Interviewer: The target is a DUF6841 domain-containing protein from Flavobacteriaceae, with this sequence: MKKLILLLQFIIFLSCDSTSDLKVDNAIEQTFSNYVEYWSEGDFDKIVNEIYGVPFVLYAQEITMVMNTEKEVKDFLISAFETLDSNNYGYSIRNKWEHFKSDENLSIIEMNFTRYLKDSTIMGANQRSTSYILRKYNGNHKIIGMIPHTPISE

The starting design is a 94-residue minibinder: HHSSSSSAADAQFRAAIRQLASYSPDIDAESAERMYERFRKRYGVASAYQLIIALLEAKIAARGDDSEELAELLAELRREFARSASRDDRIARL

How does it sit?

Designer: Its second and third helices lie across the target's strands. On helix 2, Met35 and Phe39 pack against the target, while Arg38 and Arg42 pair with target Glu98 and Glu110. Helix 3 covers target Tyr59, Leu106, Ile108 and Ile147, and a binder loop meets target residues 102 to 104. Every structure and effect on binding here is computed, not measured.

Interviewer: What happens with Ile27Phe, Arg42Lys and Gln50Glu in the binder?

Designer: Predicted affinity falls sharply. Lys42 keeps the salt bridge to target Glu110 but loses Glu98. Glu50 gives up hydrogen bonds to the backbone of target Tyr59 and Ala60, and Phe27 only grazes target Ser102. Any of these losses could contribute.

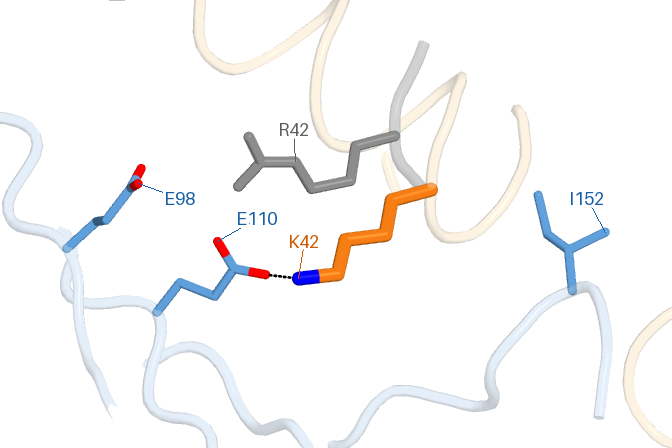
Arg42Lys near target Glu98 and Glu110, with the old side chain gray, the new one orange and target residues blue. Only one of the repeated predictions is pictured each time, with dashes for its possible hydrogen bonds; a bond that most other predictions lack is treated as absent in the text.

Interviewer: And Ala54Ser, in helix 3?

Designer: It is strongly disfavored by the calculation. Ala54 rests against target Tyr59, and with serine no reliable binding arrangement emerges. A hydroxyl may be costly to bury in this hydrophobic spot.

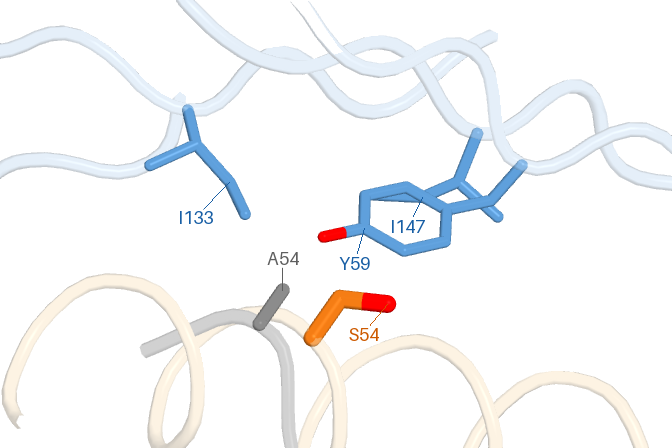
Ala54Ser beside target Tyr59, Ile133 and Ile147.

Interviewer: What about Arg34Asp, Leu51Gly and Ala54Arg together?

Designer: That variant is expected to be a much weaker binder, and its placement is uncertain. Arg34 has no stable contact to lose, but glycine removes Leu51's packing against target Ile108 and Ile147, and arginine brings bulk and charge toward target Tyr59. Their effects cannot be separated.

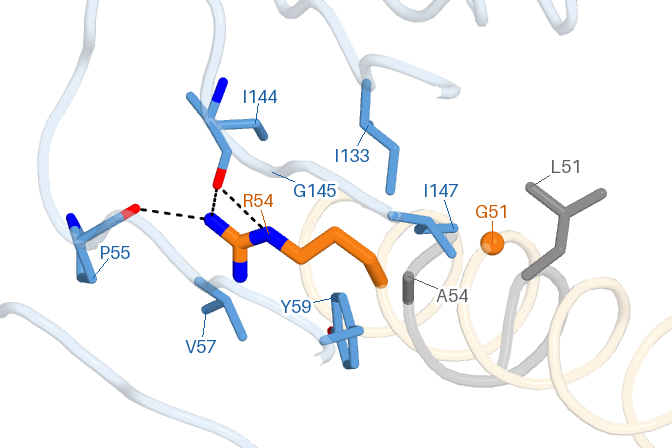
Ala54Arg and Leu51Gly near target Tyr59, Ile133 and Ile147.

Interviewer: How does Ser24His fare in the loop?

Designer: It is predicted to weaken binding. Ser24 lies against target Asp103, whereas histidine finds no lasting partner. The binder shifts and its Ile27 leaves target Ser102, suggesting that the small residue helps seat the loop.

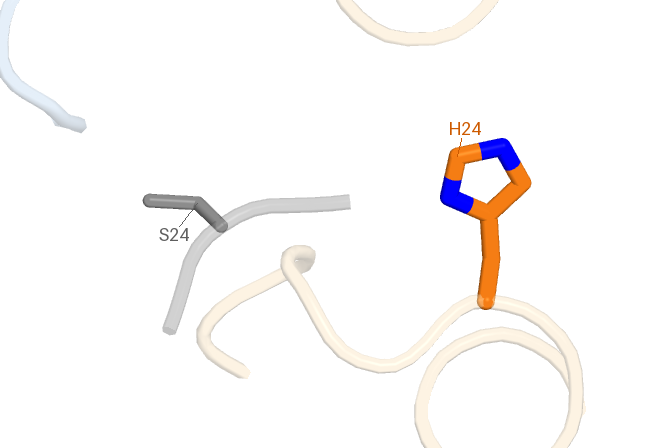
Ser24His, with the old binder overlaid on the new pose and no target residue close enough to draw.

Interviewer: And Arg90Phe, in the tail?

Designer: Predicted affinity is lower. Arg90 just brushes target Thr150, and phenylalanine makes no consistent contact. The binder moves, gaining some helix packing but losing its loop contacts with target Ser102 and Asp103. The local contacts don't explain that movement.

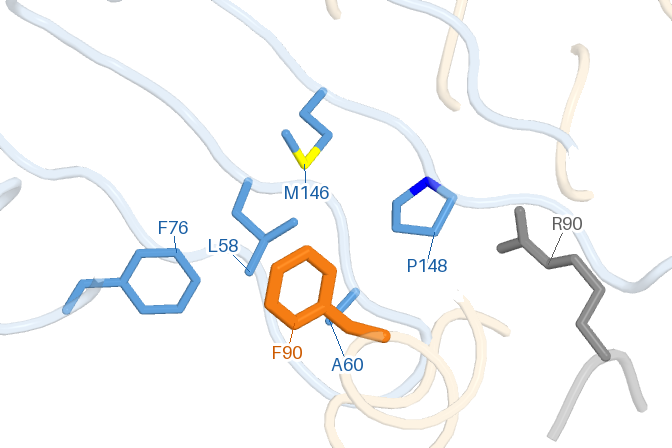
Arg90Phe near target Ala60, Met146 and Pro148, with the old binder overlaid on the new pose.

Interviewer: What do Glu30Ala, Ala58Phe and Ala62Glu do?

Designer: Predicted affinity is about the same. Position 30 stays out of contact. Phe58 trades target Leu106 for Val57, Tyr59, Ile133 and Ile144, but binder Leu51 and Leu55 lose some packing, and Glu62 approaches the like charge of target Asp103. Gains and losses may cancel, and the starting design stays the best so far.

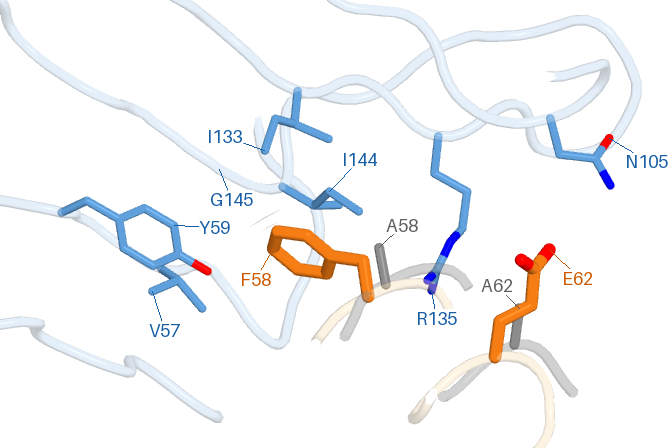
Ala58Phe and Ala62Glu near target Tyr59, Asn105, Ile133 and Arg135.

Interviewer: Suppose Ser24His comes with Gln50Ala and Lys59Tyr?

Designer: The combination is disfavored by the calculation. The binder shifts, and His24 again lacks a partner. Ala50 still packs but cannot hydrogen-bond to the target backbone through its side chain, and replacing Lys59 removes a salt bridge to target Asp103. Since Ser24His is unfavorable alone, the other changes' costs are unclear.

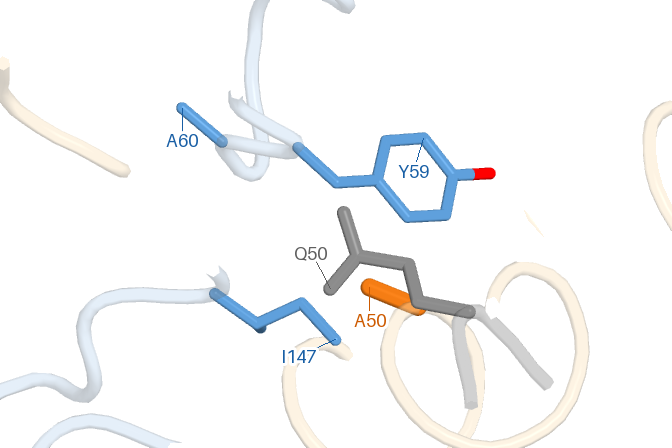
Gln50Ala beside target Tyr59, Ala60 and Ile147.

Interviewer: And Asp26Val, Glu30Ser and Ala58Arg?

Designer: They are predicted to weaken binding. Val26 removes a like-charge pairing with target Glu104, Ser30 stays uninvolved, and Arg58 reaches the backbone of target Pro55 and Ile144. Yet the binder shifts and loses contact with target Ser102, Asp103 and His149, which may outweigh those gains.

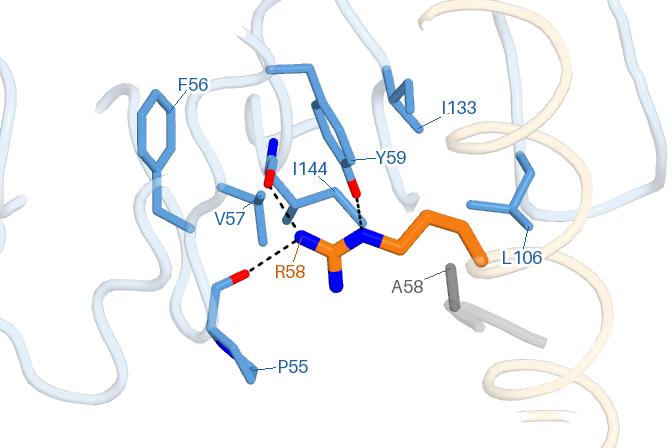
Ala58Arg near target Pro55, Ile133 and Ile144.

Interviewer: What about Ala54Val?

Designer: Predicted affinity falls steeply, and no dependable pose is found. Valine is hydrophobic but branched, and suits helices less than alanine. Taken with serine, this suggests that the space against target Tyr59 needs something both tiny and nonpolar.

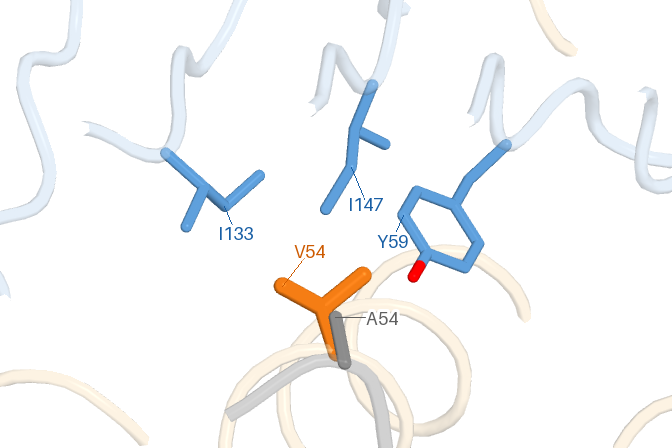
Ala54Val beside target Tyr59, Ile133 and Ile147.

Interviewer: What does Met35Tyr do in helix 2?

Designer: It is predicted to strengthen binding. Tyrosine keeps methionine's packing on target Phe100 and Ile108 and adds a hydrogen bond to target Glu110. A ring tipped with a hydroxyl seems to suit this boundary between hydrophobic and acidic surface. This becomes the best design so far.

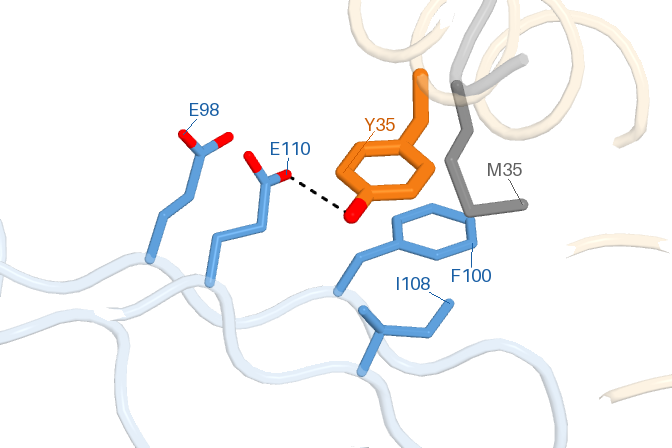
Met35Tyr beside target Phe100, Ile108 and Glu110.

Interviewer: And Leu51Ala on top of that?

Designer: Predicted affinity rises, so the change is carried forward. Leucine packs against target Ile108, Ile133 and Ile147, while alanine makes only glancing contact. Meanwhile, binder Asp26 gains a hydrogen bond to the backbone of target Glu104. Less bulk may let the binder settle better, though the local contacts alone don't explain the gain.

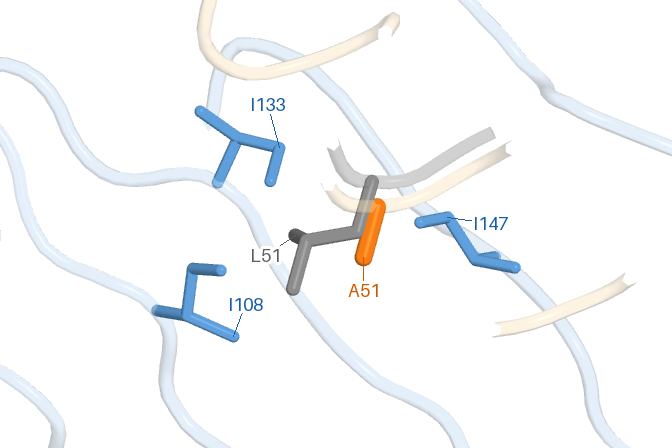
Leu51Ala near target Ile108, Ile133 and Ile147.

Interviewer: What about adding Asp26Val by itself?

Designer: The variant is expected to be a far weaker binder. Valine still touches target Asp103 but loses that hydrogen bond to Glu104. The binder shifts, and its Ser24 and Ile27 lose contacts too. Aspartate's anchoring apparently matters more than the nearby like charge.

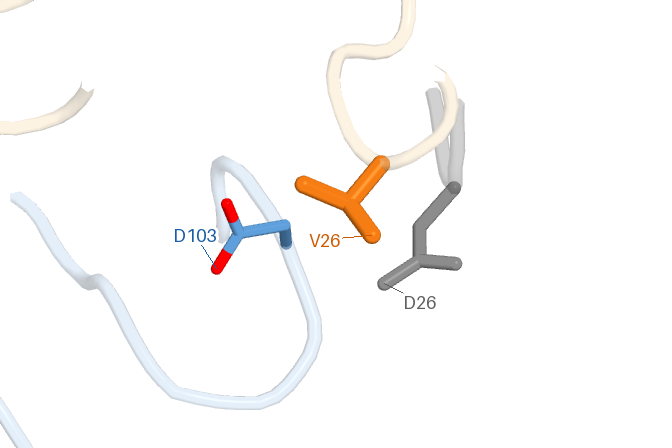
Asp26Val beside target Asp103, with the old binder overlaid on the new pose.

Interviewer: And Tyr35His?

Designer: Predicted affinity is much lower. Histidine retains target Phe100 but loses Ile108 and the hydrogen bond to Glu110, and the binder loop loses two hydrogen bonds. The shorter ring probably cannot span this patch.

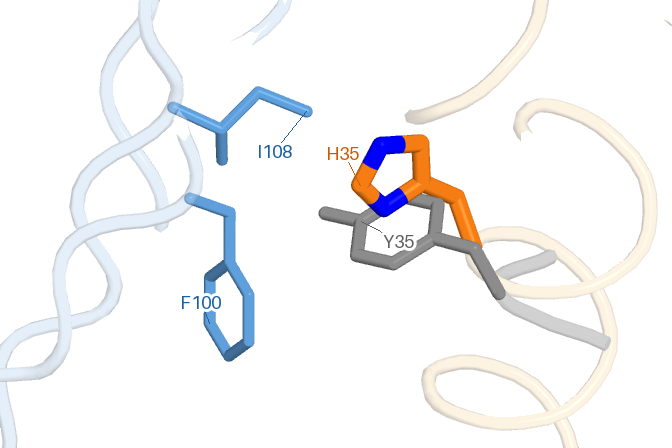
Tyr35His near target Phe100 and Ile108, with the old binder overlaid on the new pose.

Interviewer: How do Ser31Gln, Ala46Phe and Ala61Arg fare?

Designer: They are heavily disfavored by the calculation. All three positions previously lack stable contacts. Now Gln31 hydrogen-bonds to the backbone of target Ser102, Phe46 meets target Gln61, and Arg61 skims target Val57 and Tyr59. However, binder Asp26 loses its hydrogen bond and Ile27 leaves target Phe100, so the additions may unseat the loop.

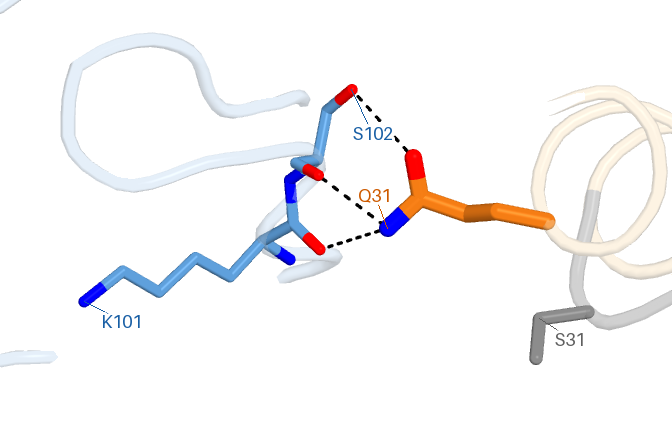
Ser31Gln near target Lys101 and Ser102, with the old binder overlaid on the new pose.

Interviewer: And Phe39Asp, Ala58Pro and Ala61Leu?

Designer: Predicted affinity falls a long way, with no trustworthy placement. Aspartate replaces a ring lying against target Glu110, Ser131 and His149, and may repel Glu110. Proline could distort helix 3 where it meets target Leu106. Leu61's part is unknown.

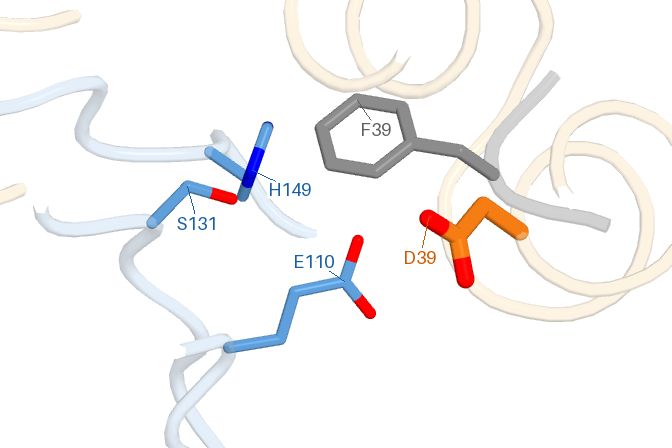
Phe39Asp near target Glu110, Ser131 and His149.

Interviewer: What does Ala62Glu do alone?

Designer: Predicted affinity is essentially unchanged. Alanine lightly touches target Arg135, and glutamate only brushes Arg135 and Asn105, forming no salt bridge. The best design so far keeps Ala62.

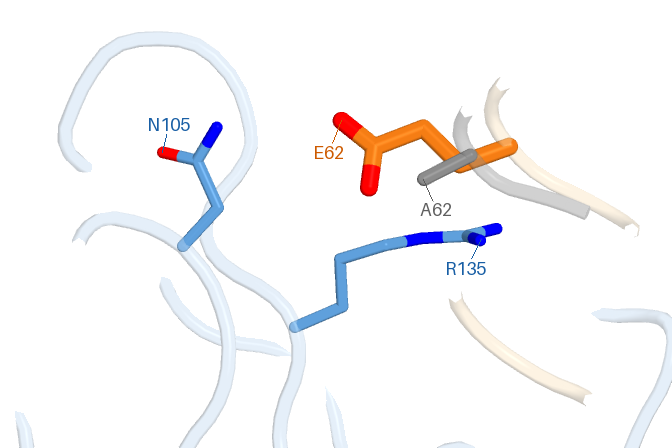
Ala62Glu near target Asn105 and Arg135.

Interviewer: And Ala62Glu with Ile27Val and Phe39Tyr?

Designer: This variant is favored by the calculation, and all three changes are kept. Tyr39 preserves phenylalanine's packing and adds hydrogen bonds to target Ser131 and His149. Glu62 now hydrogen-bonds to target Asn105. Val27 makes lighter contact than isoleucine, and the loop's hydrogen bonds disappear. The new hydroxyl plausibly helps, but no variant isolates it.

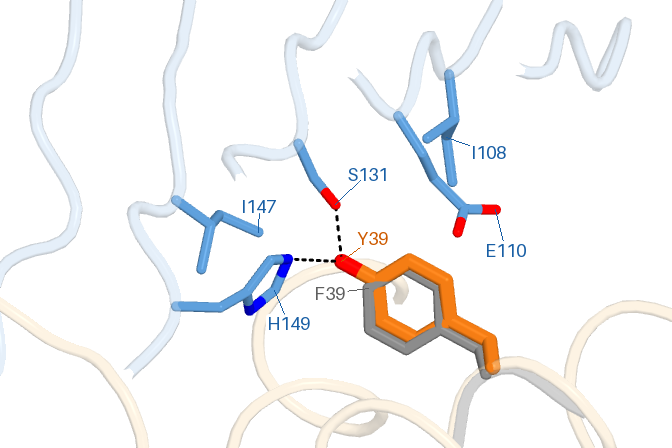
Phe39Tyr beside target Glu110, Ser131 and His149.

Interviewer: Which design is best overall?

Designer: The one carrying Ile27Val, Met35Tyr, Phe39Tyr, Leu51Ala and Ala62Glu. Its interface is confidently modelled, and it is expected to be a much stronger binder than the starting design.

Its sequence is: HHSSSSSAADAQFRAAIRQLASYSPDVDAESAERYYERYRKRYGVASAYQAIIALLEAKIAERGDDSEELAELLAELRREFARSASRDDRIARL

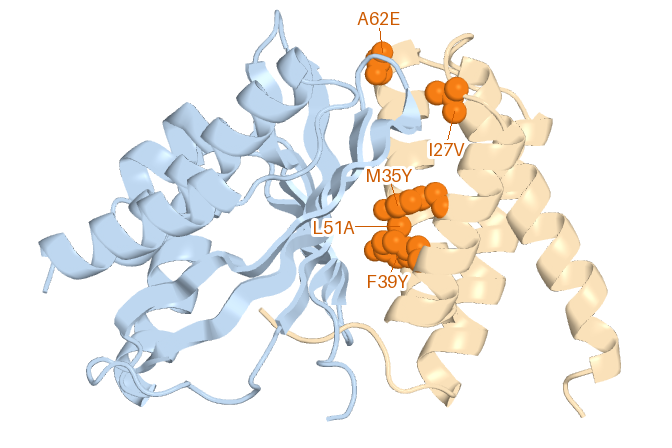
The final complex, with the target pale blue, the binder pale orange and side chains that differ from the start as orange spheres.

Interviewer: So what does this target want from a binder?

Designer: The predictions favor aromatic side chains with polar tips on helix 2: Tyr35 across target Phe100, Ile108 and Glu110, Tyr39 against Ser131 and His149, and Tyr43 at Glu110. Binder Arg38 and Arg42 complement the acidic patch, and Lys59 pairs with target Asp103.

On helix 3, they favor alanine at 51 and especially at 54, against target Tyr59, with binder Leu55 covering the hydrophobic strands. They also favor keeping Ser24 and Asp26 in the loop and Arg90 in the tail, whose backbone meets target Thr150 in the final model.

They disfavor serine or valine at 54, histidine at 24 or 35, valine at 26 and phenylalanine at 90. Be wary, too, of larger side chains that add contacts at the expense of existing ones.